User: The target is a RelE/StbE family mRNA interferase toxin from a type II toxin-antitoxin system of the Microgenomates group: MKKYSIFFSSTARKHFESIDARYKRLISRAIESLIEDPHIGVPLRGELRGLWKLRVSHYRIVYEIYELEIRVYVIDINHRKDVYR

The starting binder is a nanobody: DVQLVESGGGSVQAGGSLRLSCAASGRTSSAFTMAWFRQAPGKEREFVVAIGFLLGRRSYADSVKGRFTISVDNAKDTVYLQMNSLKPEDTAVYYCAASDAVTIDAEDMDYWGLGTQVTVSS

This is the structural model for those sequences.
């Protein structure tokens, strides 16, 4: 069974560290689920093709999957704009 | 910049216990993983145990599960490895490692200590 290593961009790390503790725990659980299967997210299309997203409450995790290396690179963790509600 | 210093190694008879420490300085306090690896003569370095700081989850190699326990101090500057019920096959140099990634793979570790010898005699 593959166990993916999860790497973080400096942007993703900075944004994660600024998130409220409650949402940090939810996001942490989602990140750890990517270890077992990074394909649980949704592949993006268009100019973001090759990237994936995983929605967590008001946030999304944007990441890239490197299948041969068994690695995930989290590009960003950002707040979904509540303004689209 | 980042230093990991192991201590607590030594010799013990089978069935005995040892407690290893790994003190971290510099920026390892922001690491997402701290881990112990070991290497016996003539063998490849192998994973022993890790603690992930996102959720505090611990991962143990099957060969040490139930016998070894990883813990960390409140400041997350020192990681401990309590080794109980030691066997001759636990004889190795034990290395502390840390990573800015969530990983248990040696090639993904960013920082390594110099190692501490553990010898278990029958």
């Amino acid at each position: 069974m593959k166990k993916y290593s999860i790497f973080f961009s400096s942007t993703a790390r900075k944004h994660f560290e600024s998130i409220d503790a409650r949402y940090k725990r939810l996001i942490s659980r989602a990140i750890e689920s990517l270890i077992e299967d990074p394909h649980i997210g949704v592949p993006l299309r268009g100019e973001l093709r090759g990237l994936w997203k995983l929605r967590v409450s008001h946030y999304r995790i944007v990441y890239e999957i490197y299948e041969l290396e068994i690695r995930v690179y989290v590009i960003d963790i950002n707040h979904r704009k509540d303004v689209y509600r | 910049d980042v230093q990991l210093v192991e201590s607590g190694g030594g010799s013990v008879q089978a069935g005995g216990s040892l407690r290893l420490s790994c003190a971290a300085s510099g920026r390892t306090s922001s690491a997402f993983t701290m881990a112990w690896f070991r290497q016996a003569p003539g063998k490849e370095r192998e994973f022993v145990v890790a603690i992930g700081f996102l959720l505090g989850r611990r991962s143990y190699a099957d060969s040490v599960k139930g016998r070894f326990t990883i813990s960390v101090d409140n400041a997350k500057d020192t990681v401990y490895l309590q080794m109980n019920s030691l066997k001759p096959e636990d004889t190795a140099v034990y290395y502390c490692a840390a990573s800015d990634a969530v990983t248990i793979d040696a090639e993904d570790m960013d920082y390594w200590g110099l190692g501490t010898q553990v010898t278990v005699s029958s």

Where does it sit?

Model: Its CDR3 lies along the target's S5 to F8 strand and reaches nearby K3 and R71. CDR1 meets target F8 and R13, while CDR2 covers a helical surface that includes F16, S28, R29, I31 and E32. Numbering is sequential along each chain, with no antibody scheme. All structures and binding effects here are computed, not measured.

User: What happens with R57L in the binder's CDR2?

Model: R57 forms a salt bridge with target E32. The candidate comes out far behind the starting design in the prediction. It has no reliable pose, which suggests that the charge pair helps anchor this version of the loop.

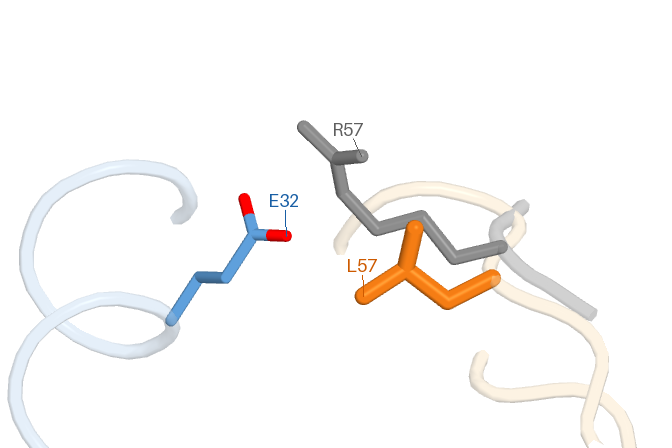
R57L beside target E32, with the old side chain gray, the new one orange and the target blue. Each close-up shows one of several predicted models, with close polar atoms joined by dashes; the discussion ignores those that don't recur across predictions.

User: How about V102M in CDR3?

Model: V102 makes a backbone-to-backbone hydrogen bond with target I6 and rests against I6 and F8. Predicted affinity decreases. Methionine keeps all of this and also reaches target E32, so the contacts alone do not explain the drop.

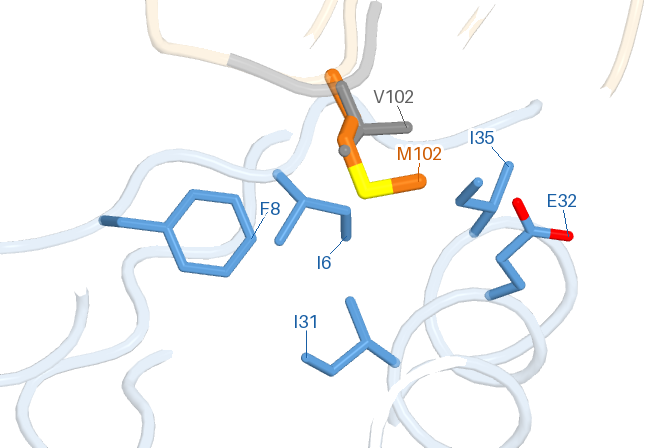
V102M among target I6, F8, I31, E32 and I35.

User: And R57H+T103L?

Model: R57 pairs with target E32, and T103 in CDR3 touches and hydrogen-bonds to target S5. This candidate underperforms badly in silico. Its placement is uncertain. Histidine is mostly neutral and leucine has no hydroxyl, so losing either polar interaction could be responsible.

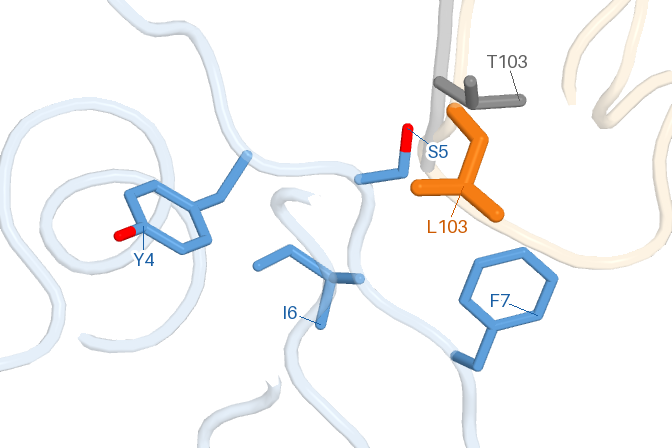
T103L laid onto the earlier design's pose, near target Y4, S5, I6 and F7.

User: What does R57K+A101M do?

Model: Besides the arginine facing target E32, it replaces CDR3's A101, which lies against target F7. Predicted affinity decreases sharply, and no dependable pose emerges. Lysine may keep the charge without matching arginine's geometry, or methionine may crowd the strand.

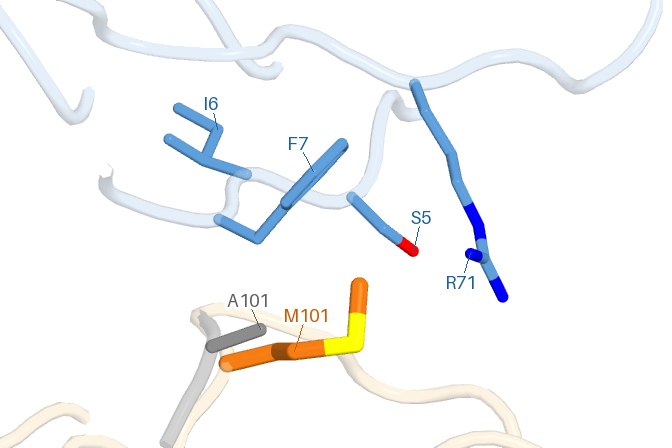
A101M with target S5, I6, F7 and R71.

User: What about D105N?

Model: D105 in CDR3 hydrogen-bonds to target S5. The candidate comes out far ahead in the prediction and becomes the running best. N105 keeps that bond and adds one to the backbone of target K3, while binder D108 now also nestles against S5. Unlike aspartate, the amide can donate hydrogen bonds, which probably suits this exposed backbone.

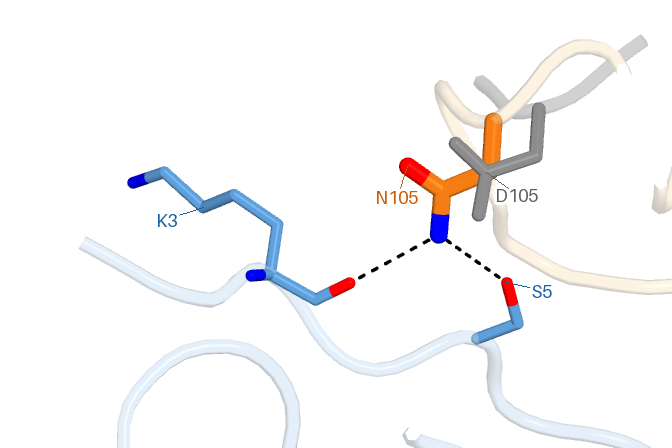
D105N beside target K3 and S5.

User: How does F32P+T103N fare?

Model: F32 in CDR1 leans on target F8 and R13, and T103 bonds to target S5. The pair is predicted to be very harmful relative to the running best. The binder cannot be placed with confidence. Proline may distort CDR1, or asparagine may fit the strand less well than threonine.

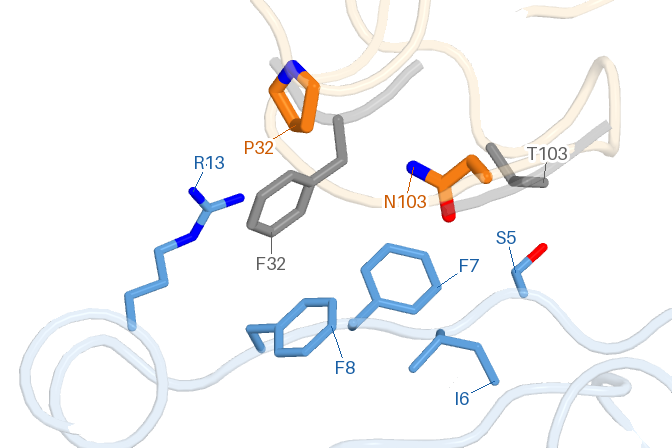
F32P+T103N laid onto the earlier design's pose, with target S5 to F8 and R13.

User: And F32D+L54S+I104R?

Model: F32 contacts target F8 and R13, L54 in CDR2 contacts F16 and I31, and I104 in CDR3 contacts K3. The candidate underperforms by a wide margin in silico. D32 gains a salt bridge to target R13 and R104 stays against K3, but S54 only grazes F16 and S28. Binder S30 loses its bond to R13, and L55 leaves R29. Lost hydrophobic coverage probably outweighs the new charge pair.

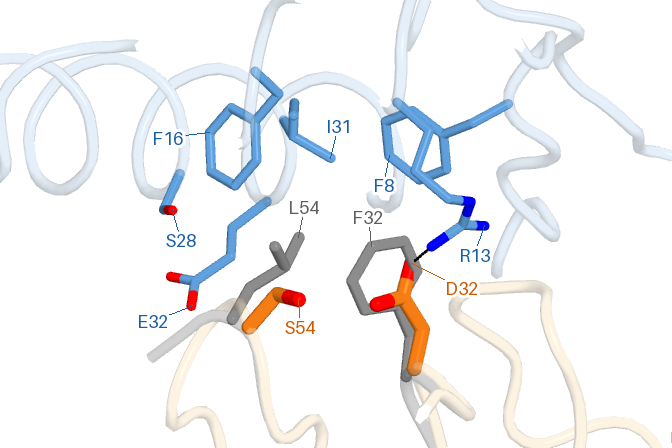
L54S and F32D with target F8, R13, F16, S28, I31 and E32.

User: What about F32L+I104V?

Model: Again, F32 sits on target F8 and R13, and I104 on K3. Predicted affinity increases, and both replacements join D105N in the running best. The smaller side chains keep the same partners, while binder V102 loses contact with F8. These contacts do not explain the gain, and neither replacement can be credited alone.

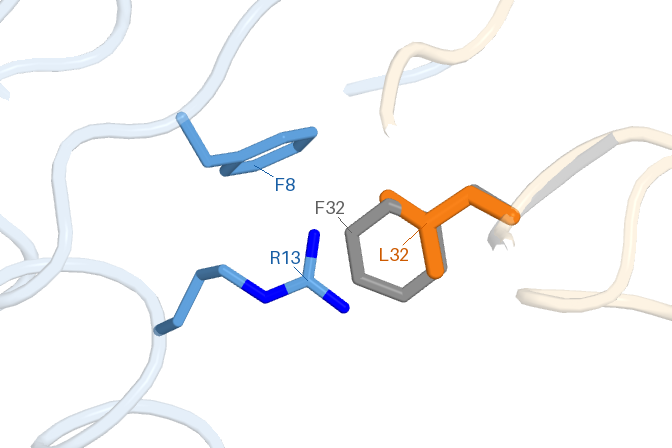
F32L against target F8 and R13.

User: What comes of L54E+L55Y+A101V?

Model: L54 touches target F16 and I31, neighboring L55 touches S28, R29 and E32, and A101 touches F7. The combination falls far behind in the prediction. E54 retains only F16, Y55 finds no stable partner, and V101 stays on F7. Binder F53 moves onto target F8, F16 and S28, while R57 loses its salt bridge and D108 leaves F7. A charge on the hydrophobic patch, or the bulky tyrosine, may be rearranging CDR2.

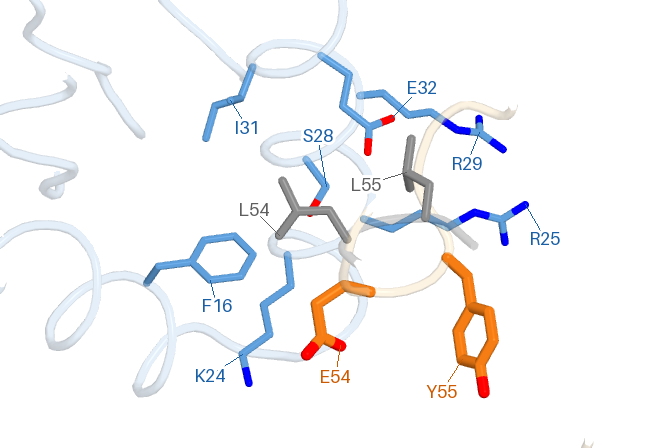
L54E and L55Y near target F16, S28, R29, I31 and E32.

User: And G52F+F53L+R57L, all in CDR2?

Model: G52 and F53 have no lasting target contact, while R57 pairs with target E32. This candidate outperforms the running best in silico, so all three replacements are carried forward. F52 reaches target I35, L53 stays off the target, and L57 lies across S28, R29 and E32. Binder L54 trades I31 for F8, and L55 leaves R29 and E32 for I31 and a backbone hydrogen bond to S28. Since R57L alone is predicted to be very harmful in the starting design, context matters: a repacked loop may make the salt bridge dispensable.

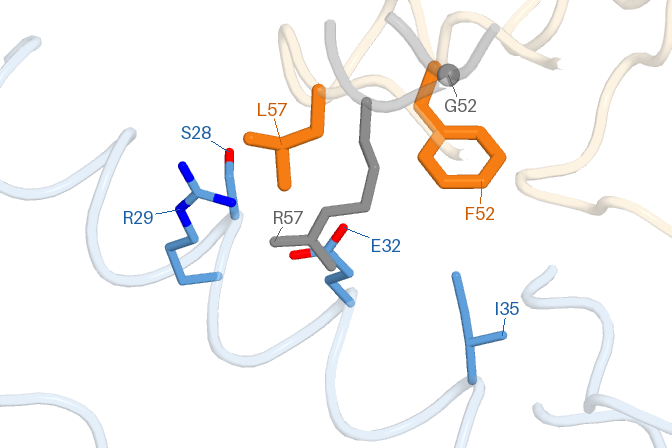
R57L and G52F with target S28, R29, E32 and I35.

User: How does L32F+L57H compare?

Model: L32 meets target F8 and R13, and L57 spans S28, R29 and E32. Predicted affinity decreases. F32 keeps the same partners, but H57 touches only E32. Binder F52 loses I35, and L55 loses its bond to S28. Looser CDR2 packing is a plausible cause, though position 32 may contribute.

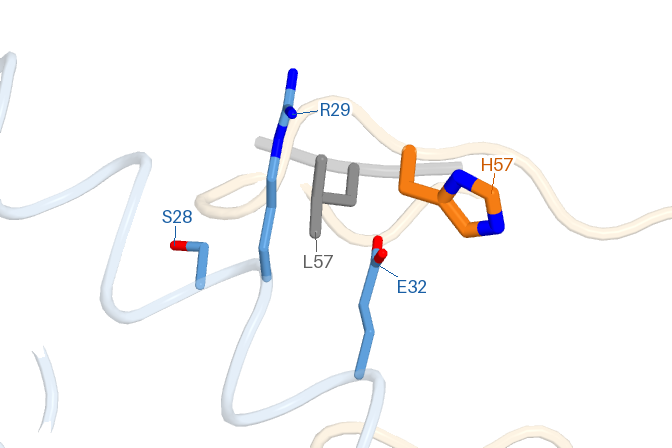
L57H beside target S28, R29 and E32.

User: What about S59F+E107N?

Model: Neither S59 in CDR2 nor E107 in CDR3 consistently touches the target. The candidate comes out about level in the prediction and is not kept. F59 reaches target K3, N107 remains unengaged, and binder L54 picks up target E17. Such peripheral contacts apparently add little.

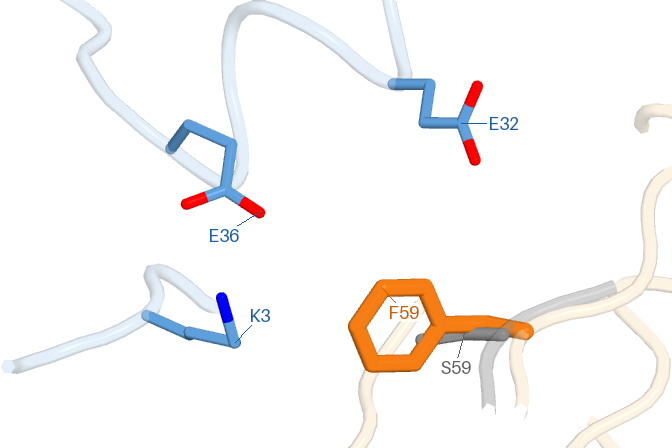
S59F with target K3, E32 and E36.

User: And L57M+T103L?

Model: L57 covers target S28, R29 and E32, and T103 hydrogen-bonds to S5. Predicted affinity decreases steeply. M57 keeps the helix contacts, whereas L103 touches S5 without bonding to it. Binder N105 also loses its S5 bond and D108 its packing against S5 and F7, although L54 gains E17. This points to a disrupted polar network around S5, but T103L is never tested alone.

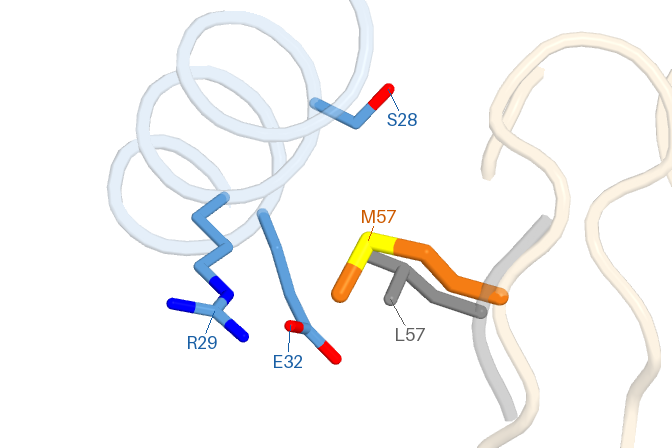
L57M against target S28, R29 and E32.

User: What does L54R do?

Model: L54 rests against target F8 and F16. The replacement is predicted to be harmful. R54 merely brushes F16 and E17, and new contacts from binder D100 to target R13 and from V102 to I35 do not compensate. The aromatic patch likely prefers a nonpolar partner.

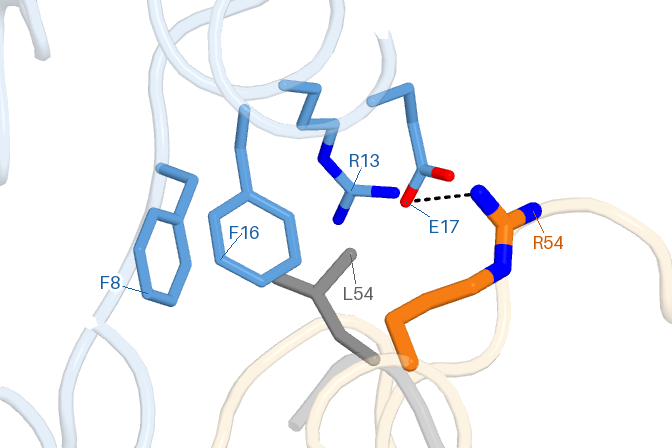
L54R near target F8, R13, F16 and E17.

User: How about L32D+L53W+D108N?

Model: L32 contacts target F8 and R13, and L53 has no regular partner. D108 in CDR3 bonds to target S5, lies against S5 and F7, and forms a salt bridge with R71. The candidate underperforms in silico. D32 pairs with R13 but leaves F8, W53 stays unengaged, and N108 keeps only S5. Binder S30 loses its R13 bond, while L54 gains E17. Uncovering F8 or giving up the R71 charge pair could each be costly.

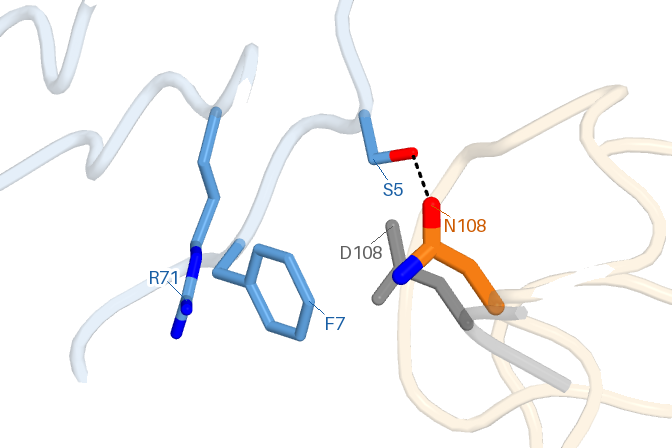
D108N with target S5, F7 and R71.

User: And L32Y?

Model: L32 sits against target F8 and R13. Predicted affinity is essentially unchanged, so leucine stays. Tyrosine keeps both partners, although binder S30 loses its bond to R13. The position seems to accept a ring as well as an aliphatic chain.

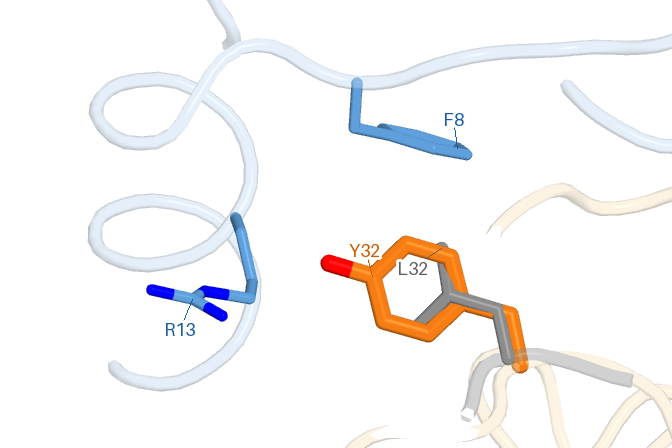
L32Y beside target F8 and R13.

User: What happens with L55I?

Model: L55 touches target S28 and I31, with a backbone hydrogen bond to S28. The replacement is predicted to be harmless but brings no advantage, and the running best stands. Isoleucine preserves these contacts and adds target F16, probably filling the space about equally well.

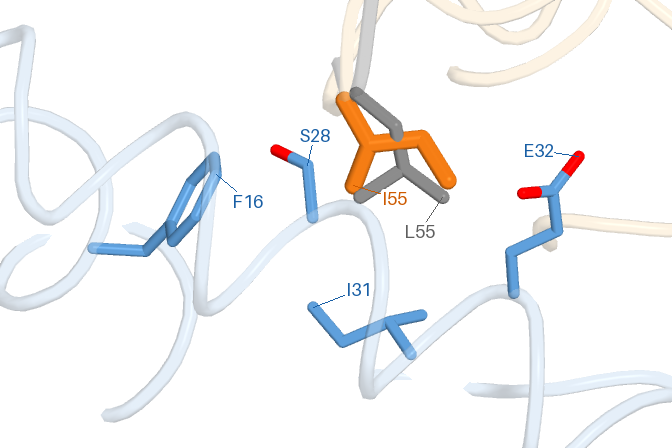
L55I among target F16, S28, I31 and E32.

User: What about S29G+S59T?

Model: Binder S29 in CDR1 bonds through its backbone to target R13, while S59 has no persistent contact. The candidate roughly ties in silico and is not adopted. G29 keeps the bond, which presumably needs no side chain, and T59 remains off the target.

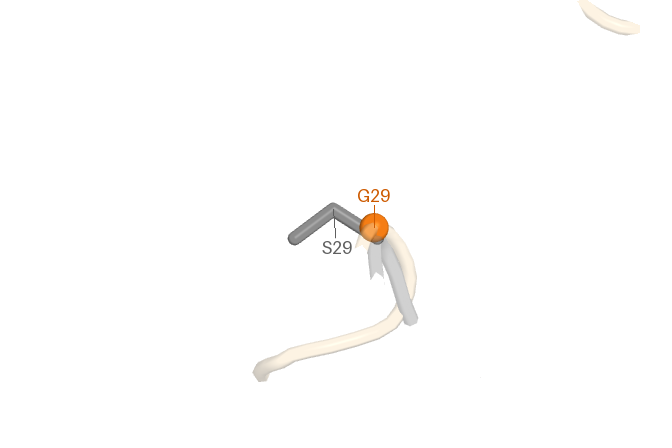
S29G, with no target residue close enough to be drawn.

User: Which design is best overall?

Model: The one carrying F32L+G52F+F53L+R57L+I104V+D105N, which comes out far ahead of the start in the prediction and has a confidently modelled interface: DVQLVESGGGSVQAGGSLRLSCAASGRTSSALTMAWFRQAPGKEREFVVAIFLLLGLRSYADSVKGRFTISVDNAKDTVYLQMNSLKPEDTAVYYCAASDAVTVNAEDMDYWGLGTQVTVSS

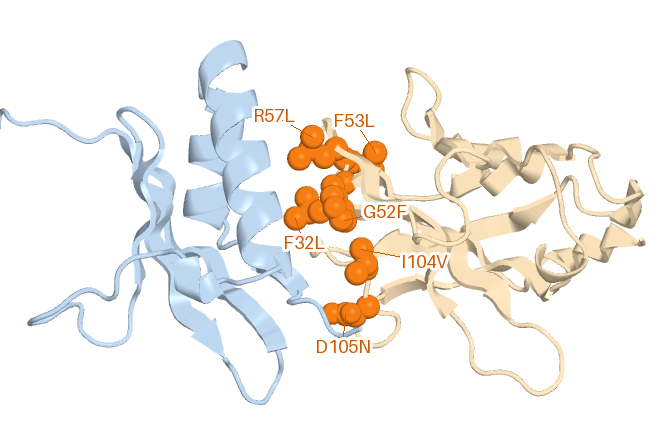
The final complex, with the target pale blue, the binder pale orange and side chains that differ from the start as orange spheres.

User: What does this target want from a binder?

Model: Along the target's strand, the predictions favor compact side chains and well-placed polar groups. Binder A101 lies on target F7, and V102 pairs with the I6 backbone. Binder T103, N105 and D108 all hydrogen-bond to target S5, with N105 also reaching the K3 backbone and D108 pairing with R71. The amide at 105 is the clearest individual gain.

Across the helices, they favor nonpolar coverage: leucine or tyrosine at binder 32 against target F8 and R13, leucine at 54 against F8 and F16, and leucine or isoleucine at 55 against S28 and I31. Binder F52 on target I35 and L57 over S28, R29 and E32 are favored as part of a jointly changed loop.

They disfavor charged or small polar residues at binder 54, methionine at 102, and removing R57 from the original CDR2. Candidates that replace T103 or D108, or put aspartate at 32, also fall behind, though that evidence comes only from combined replacements. An extra contact, even a salt bridge, does not guarantee higher predicted affinity.